The binder, a nanobody, covers a surface of short strands and adjoining loops on sporulation protein YqfC from Bacillota, where exposed backbone runs between hydrophobic and charged side chains. Every structure and binding outcome here is computed, not measured.

Target sequence: MRKTKREKLAELFEMPKEVVLDTPKVTIYNNNQLCIENHGGIIEYTDEHISLKTIEKTISINGKNLELRVITDIDVQIEGEISKIEWGN

Starting nanobody: QVKLEESGGGSVQTGGSLRLTCAASGRTSSITATGWFRQAPGKEREFVSGILGNGDGTGYADSVKGRFTISRDNAKNTVDLQMNSLKPEDTAIYYCAATTSFRIRMRPDGFDYWGQGTQVTVSS

The two are predicted to dock like this:
């Protein structure tokens, strides 16, 4: 029986509460794709702005036609015309 | 399947407030994002606000930021849009929309399920 992306994500939410987030890892592919690992949750999401919590600082992404692909509860892929990436609260 | 029904539309004067409610039924646990869109006569349907289904992430169009607030009640399976400081430019049919995809786009083509729409009219 094939698991859906939602079922896989739901299984991760059942992990023990003591799972500790590591330092966020941002991987940039070209100028149109980011992978963010170890985020602590999405704060804001529009097609021009996405911000995420991490253990350290908020990561903010600005661009156009942004698309969010949820991989796990702490990992996402962002696609679009990415113009700016910032760390800051 | 997901079914959406909007309520709370109506007429108000400039500066007034309205609260829209989107009630979801069916496979509501599969919803990954809910959005509010609006369409004025002669214009394309545009994004107003959105909320992620598995967290607290929200988004607002620049034209409504600071005046509108989106919220979700998981017990009632509702998503509300509190609209304050309304302007004549906010006059439109407001649509609730939802997606079950983990590839989320806050644009009309990113949503698979739509309500019937509710009219909001803001008079001078």

Numbering is sequential along each chain, with no antibody scheme. The binder's CDR2 loop lies along target residues Ile42 to Tyr45, while CDR3 reaches Tyr45, Asp47 and the strand from Glu67 to Val70. All substitutions are in the binder. Each design is built on and compared with the current lead, initially the starting nanobody.

## Design 1

Problem: Thr58 in CDR2 makes backbone hydrogen bonds with the target's Ile43 and Tyr45. What does T58P do?

Solution: It is predicted to bind more tightly and becomes the current lead. Pro58 only grazes the target, but binder Leu52 gains packing on Leu68, and binder Asp56 packs and hydrogen-bonds with Ile42. Proline's rigid ring may hold the loop in a shape that suits its neighbors.

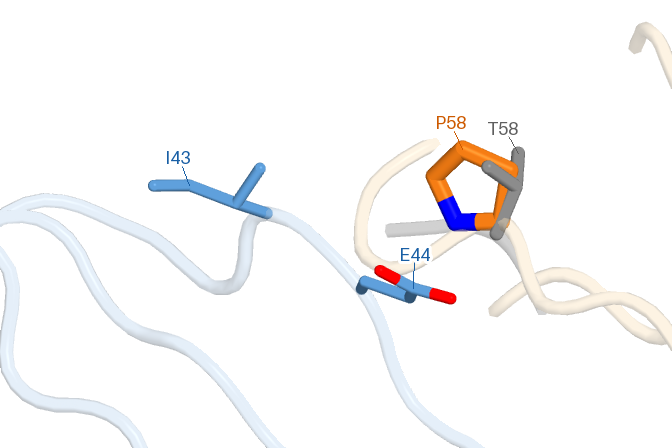
T58P near target Ile43 and Glu44, with the old side chain gray, the new one orange and the target blue. Each close-up shows one of several predicted models, with close polar atoms joined by dashes; the text follows the consensus of the predictions, so the two can differ.

## Design 2

Problem: Gly59 in CDR2 brushes target residues Glu44 to Thr46, and Phe102 in CDR3 packs and pairs its backbone with Val70. How does G59D/F102P fare?

Solution: The pair is computed to be strongly unfavorable, and no reliable pose emerges. Proline lacks a backbone NH for strand pairing, and aspartate may repel Glu44; either could be responsible.

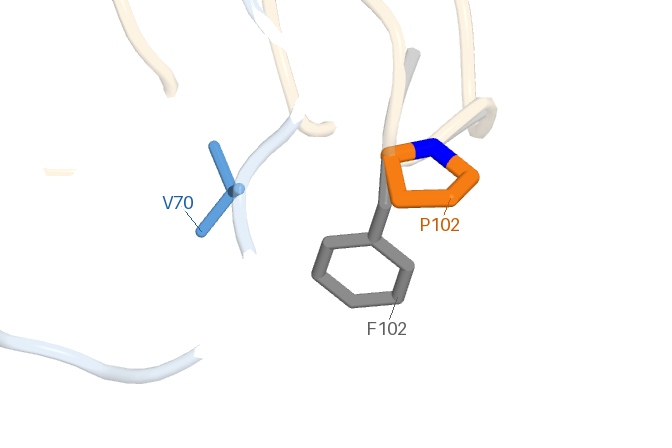
F102P overlaid on the earlier pose beside target Val70.

## Design 3

Problem: Pro58 lightly touches the target's Ile43 to Tyr45, and Met106 in CDR3 packs against Tyr45. What follows from P58T/M106L?

Solution: Predicted binding is much weaker. Thr58 recovers its backbone bonds and Leu106 packs on Tyr45 and Thr46, but Asp56 loses Ile42 and binder Gly57 loses its bond to Tyr45. Undoing the proline probably contributes, though leucine's share is unknown.

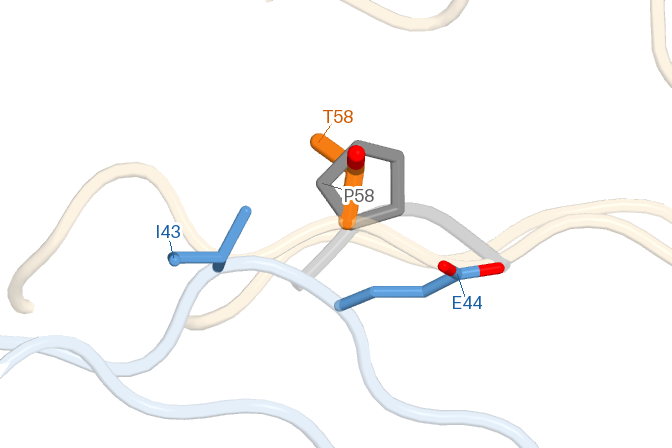
P58T beside target Ile43 and Glu44.

## Design 4

Problem: Leu52 in CDR2 rests against target Ile42 and Leu68. Ile104 in CDR3 packs on Tyr45 and uses its backbone to hydrogen-bond with Tyr45 and Leu68. What about L52F/I104V?

Solution: This is predicted to destabilize the complex severely, leaving its arrangement uncertain. Phenylalanine may crowd the hydrophobic patch, or valine may underfill it.

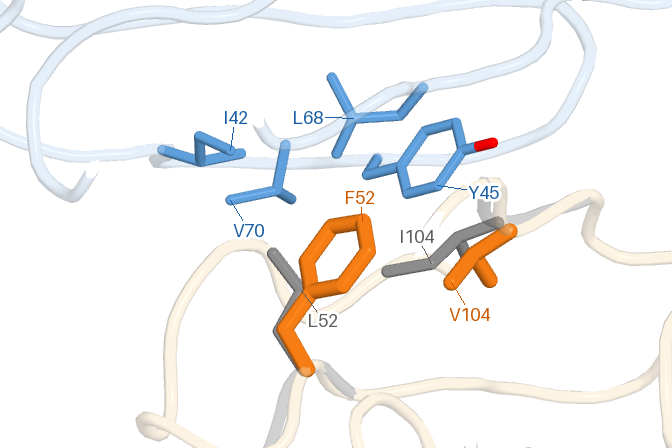
L52F/I104V overlaid on the earlier pose among target Ile42, Tyr45, Leu68 and Val70.

## Design 5

Problem: Gly57 in CDR2 pairs with the backbone of target Ile42 and Tyr45, while Ile104 bridges Tyr45 and Leu68. How does G57F/I104T compare?

Solution: It is predicted to bind far more weakly, without a dependable pose. A ring replacing glycine could push the paired backbones apart, but the two substitutions cannot be judged separately here.

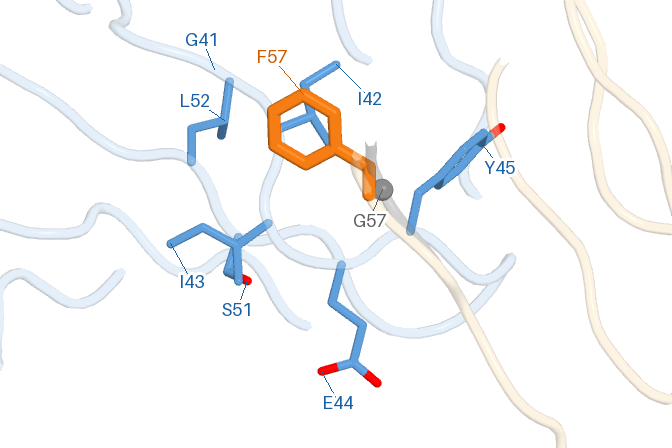
G57F overlaid on the earlier pose near target Gly41 to Tyr45.

## Design 6

Problem: Pro58 makes only glancing contact with the target's Ile43 to Tyr45. What is the effect of P58W?

Solution: Tryptophan is predicted to diminish binding greatly. It forms a backbone bond with Tyr45, yet the contacts of Leu52 with Leu68 and of Asp56 with Ile42 disappear. This supports the idea that proline works through loop shape.

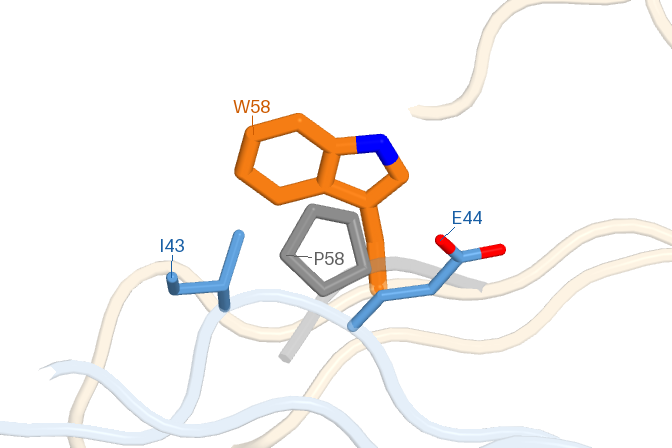
P58W beside target Ile43 and Glu44.

## Design 7

Problem: Gly57 meets the target's Ile42 and Tyr45 backbone to backbone. What happens with G57S?

Solution: Serine alone is computed to be highly unfavorable, and the binder finds no clear placement. The position probably has no room for a side chain, or needs backbone angles that favor glycine.

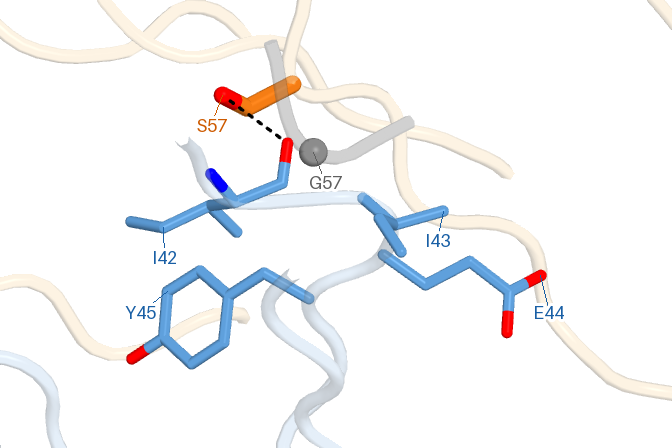
G57S beside target Ile42 to Tyr45.

## Design 8

Problem: In CDR3, Arg105 packs against target Glu67 and Arg107 forms a salt bridge with it. What does R105H/R107Y do?

Solution: Predicted binding drops sharply, with no trustworthy pose. Removing two positive charges beside an acidic residue is a plausible cause, though neither loss is isolated.

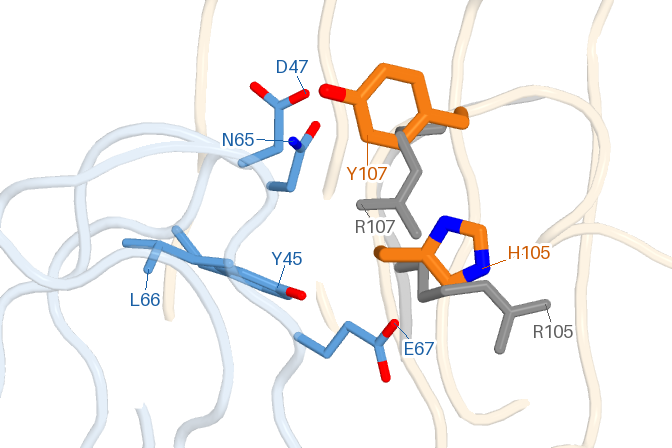
R105H/R107Y overlaid on the earlier pose near target Asp47, Asn65 and Glu67.

## Design 9

Problem: Ile104 sits against the target's Tyr45 and pairs with the Leu68 backbone. How does I104W fare?

Solution: It is predicted to destabilize the complex greatly, and the pose is unresolved. The indole ring is probably too bulky to fit while the backbone bonds hold.

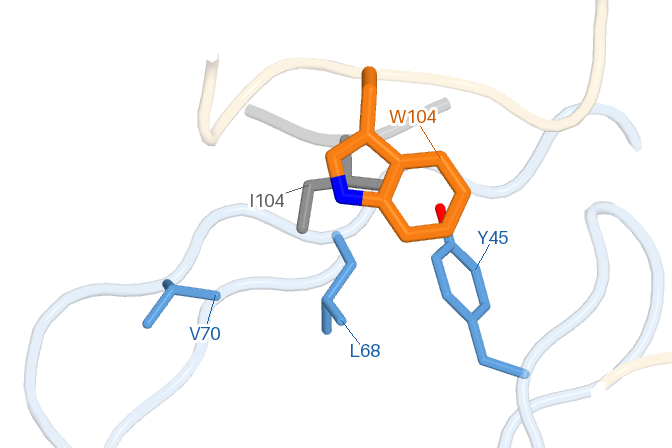
I104W overlaid on the earlier pose among target Tyr45, Leu68 and Val70.

## Design 10

Problem: Leu52 packs against target Ile42 and Leu68. What follows from L52R?

Solution: The binder is predicted to bind much more weakly, with no settled position. Arginine would likely bury a charge among hydrophobic side chains.

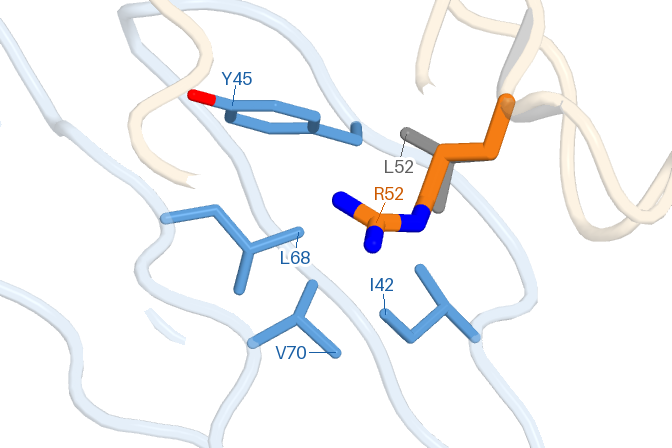
L52R overlaid on the earlier pose near target Ile42, Tyr45 and Leu68.

## Design 11

Problem: Asp56 in CDR2 packs on target Ile42 and hydrogen-bonds to its backbone, while Pro108 in CDR3 has no lasting target contact. What about D56Q/P108L?

Solution: The pair is predicted to boost binding and is carried forward as the current lead. Gln56 keeps both contacts and adds packing on Gly41; Leu108 stays off the target. Pro58 gains a backbone bond with Tyr45, Met106 reaches Thr46 and Arg107 reaches Asn65, though Phe102 stops packing on Val70. A longer, neutral side chain may suit this acidic region, or removing Pro108 may relax CDR3.

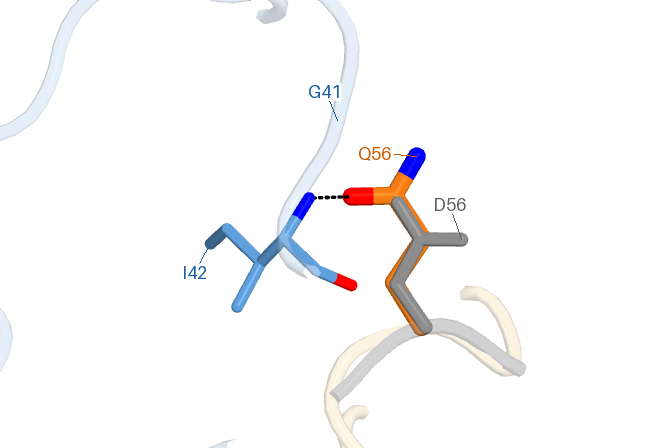
D56Q beside target Gly41 and Ile42.

## Design 12

Problem: Gly57 bonds to the backbone of target Ile42, and Met106 lies on Tyr45 and Thr46. How does G57P/M106N compare?

Solution: The result is computed to be very unfavorable, with no credible pose. Replacing Gly57 may be enough, and asparagine may also forfeit hydrophobic packing.

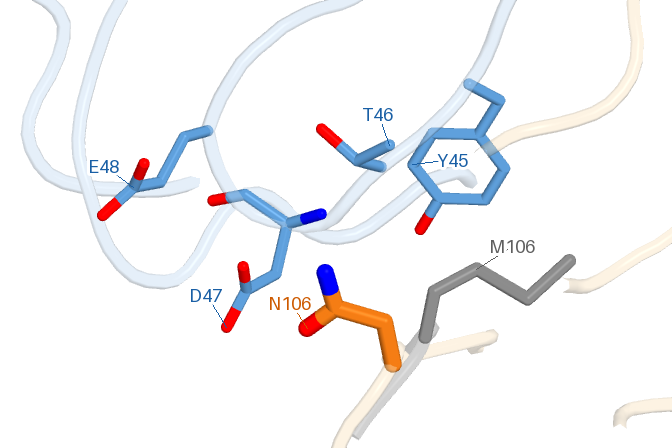
M106N overlaid on the earlier pose beside target Tyr45 to Glu48.

## Design 13

Problem: Phe102 pairs with the backbone of target Val70, and Arg107 leans on Asn65. What does F102L/R107I do?

Solution: It is predicted to diminish binding substantially. Leu102 keeps the backbone bond, Ile107 packs on Asp47, and Met106 loses Thr46. Trading a positive charge for a hydrocarbon beside aspartate may be costly, but leucine could also contribute.

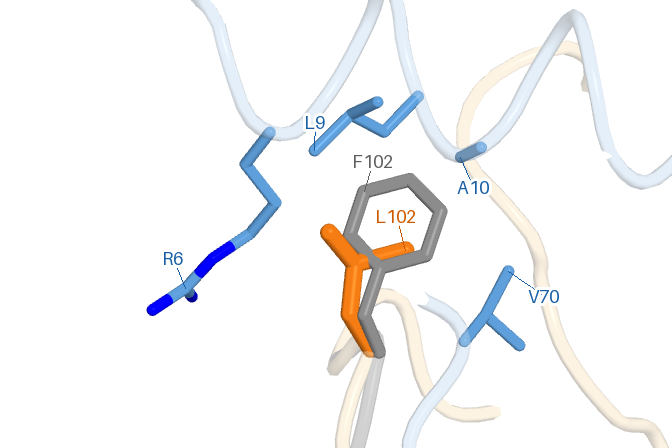
F102L near target Leu9, Ala10 and Val70, with the old binder overlaid on the new pose.

## Design 14

Problem: Ile104 links target Tyr45 and Leu68, and Arg107 touches Asn65. What happens with I104W/R107A?

Solution: Far weaker binding is predicted, and the pose is undetermined. Tryptophan had this effect alone, so little can be learned about alanine.

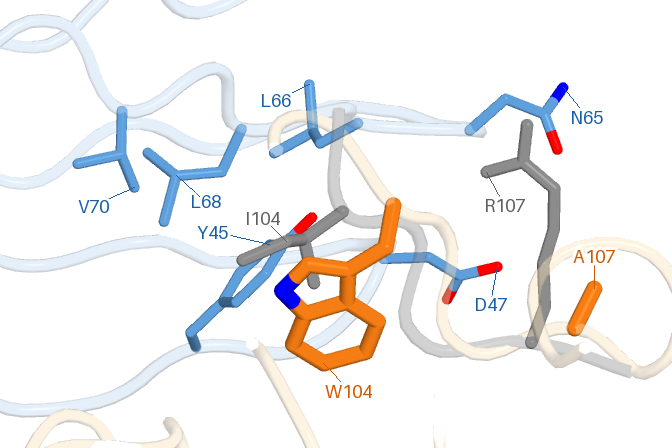
I104W/R107A overlaid on the earlier pose near target Tyr45, Asp47, Asn65 and Leu68.

## Design 15

Problem: Asn54 in CDR2 has no persistent target contact, while Ile104 packs on Tyr45 and makes backbone bonds with Tyr45 and Leu68. How does N54S/I104T fare?

Solution: It is predicted to stabilize the complex and becomes the current lead. Thr104 keeps those contacts and adds hydrogen bonds to Tyr45 and the Leu68 backbone. Arg107 gains a salt bridge with Asp47, while Leu52 leaves Leu68 and Gln56 leaves Gly41. Ser54 makes no steady contact, so threonine's hydroxyl is the likelier, though unisolated, cause. In hindsight, design 5 probably suffered from G57F.

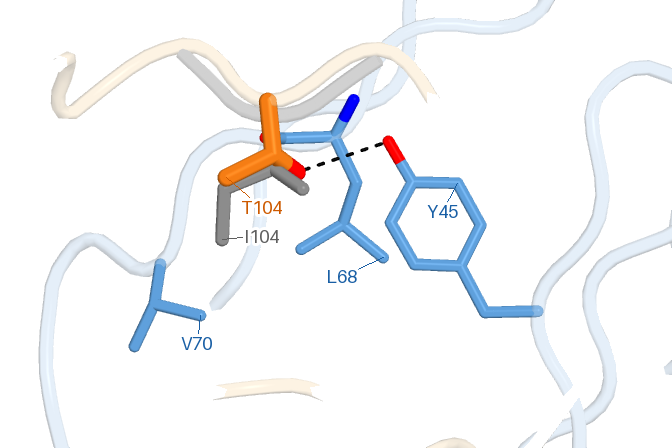
I104T among target Tyr45, Leu68 and Val70.

## Design 16

Problem: Arg103 in CDR3 packs on target Arg69 and forms a salt bridge with Glu79, while Thr104 hydrogen-bonds to Tyr45 and Leu68. What follows from R103Y/T104M?

Solution: The pair is predicted to bind much more weakly. Tyr103 packs and hydrogen-bonds with Arg69, and Met104 packs on Leu68 and Val70. These contacts apparently cannot repay the lost salt bridge and hydroxyl bonds.

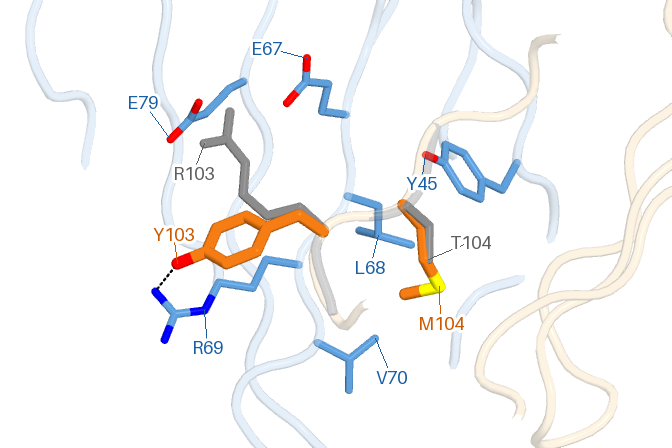
R103Y/T104M near target Tyr45, Glu67 to Val70, and Glu79.

## Design 17

Problem: Gly57 holds a backbone hydrogen bond with target Ile42. What is the effect of G57E?

Solution: Glutamate is computed to be deeply unfavorable, yielding no convincing pose. Since neutral serine behaves similarly, losing glycine probably matters more than adding charge.

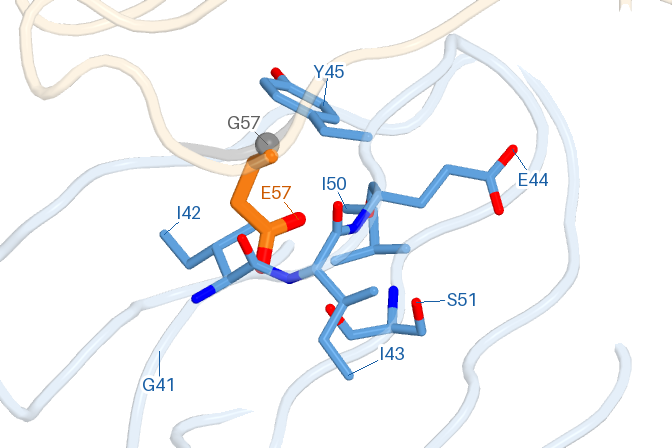
G57E overlaid on the earlier pose near target Gly41 to Tyr45.

## Design 18

Problem: Gln56 bonds to the backbone of target Ile42, and Thr104's side chain bonds to Tyr45 and Leu68. How does Q56D/T104I compare?

Solution: The two reversions are predicted to diminish binding considerably. Asp56 hardly reaches Ile42, Ile104 lacks the hydroxyl bonds, and Arg107 loses Asp47. With Ser54 and Leu108 still present, this suggests that Gln56, Thr104 or both matter in their own right.

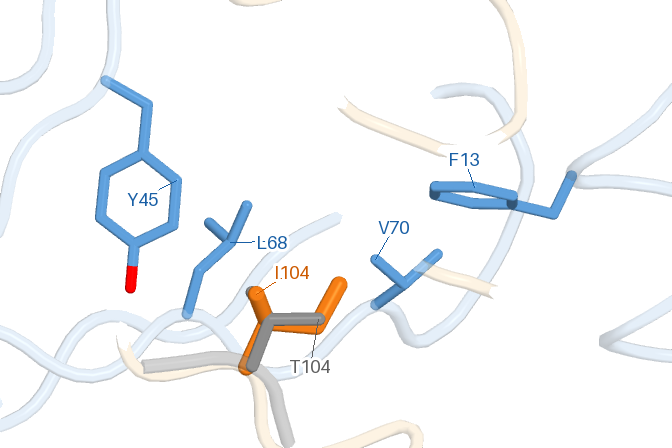
T104I near target Tyr45, Leu68 and Val70, with the old binder overlaid on the new pose.

## Design 19

Problem: Gly57 pairs with target Ile42, and Thr104 ties Tyr45 to Leu68. What does G57R/T104N do?

Solution: It is predicted to destabilize the complex heavily, and no firm pose is found. Losing Gly57 could explain this alone, leaving asparagine's effect unknown.

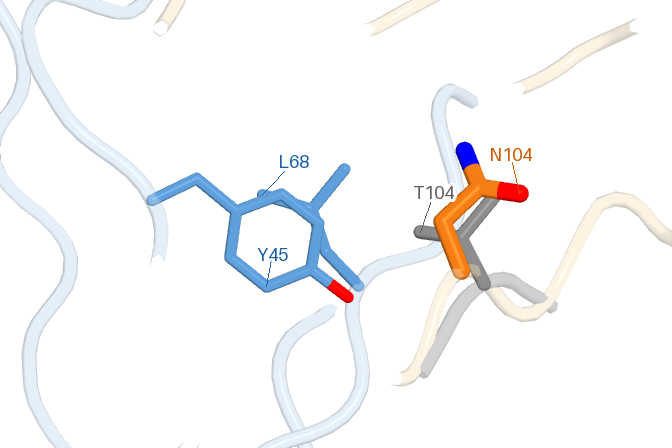
T104N overlaid on the earlier pose beside target Tyr45 and Leu68.

## What the target wants

The best design is design 15, carrying N54S/D56Q/T58P/I104T/P108L. It is predicted to bind far more tightly than the starting nanobody, with a confidently modelled interface.

Final sequence: QVKLEESGGGSVQTGGSLRLTCAASGRTSSITATGWFRQAPGKEREFVSGILGSGQGPGYADSVKGRFTISRDNAKNTVDLQMNSLKPEDTAIYYCAATTSFRTRMRLDGFDYWGQGTQVTVSS

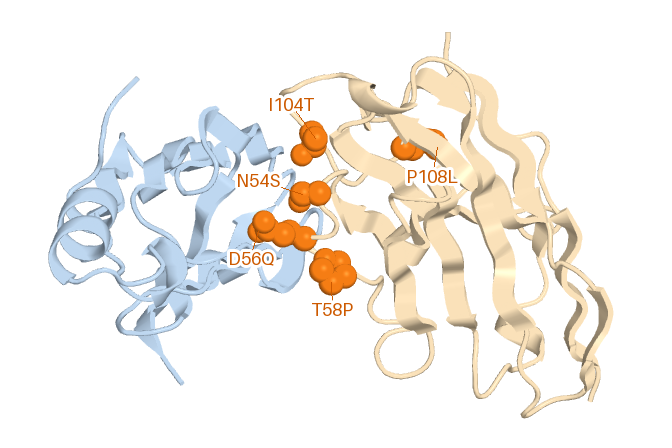
The final complex, with the target pale blue, the binder pale orange and the side chains that differ from the start as orange spheres.

The predictions favor backbone pairing with two target strands, with Tyr45 at the center. In CDR2, they favor hydrophobic Leu52 against Ile42 and Tyr45, Gln56 bonding to the Ile42 backbone, glycine at 57 and a rigid proline at 58.

In CDR3, they favor a compact hydroxyl-bearing threonine at 104, bonding to Tyr45 and Leu68, and Met106 packed on Tyr45 and Thr46. Positive side chains meet the target's acidic rim: Arg103 with Glu79, Arg105 with Glu67, Arg107 with Asp47 and Glu67, and framework Lys65 with Glu44. Evidence for the arginines comes only from paired substitutions, and Lys65 is untested.

The predictions argue against any side chain at 57, tryptophan at 58 or 104, arginine at 52, and stripping positive charge from CDR3.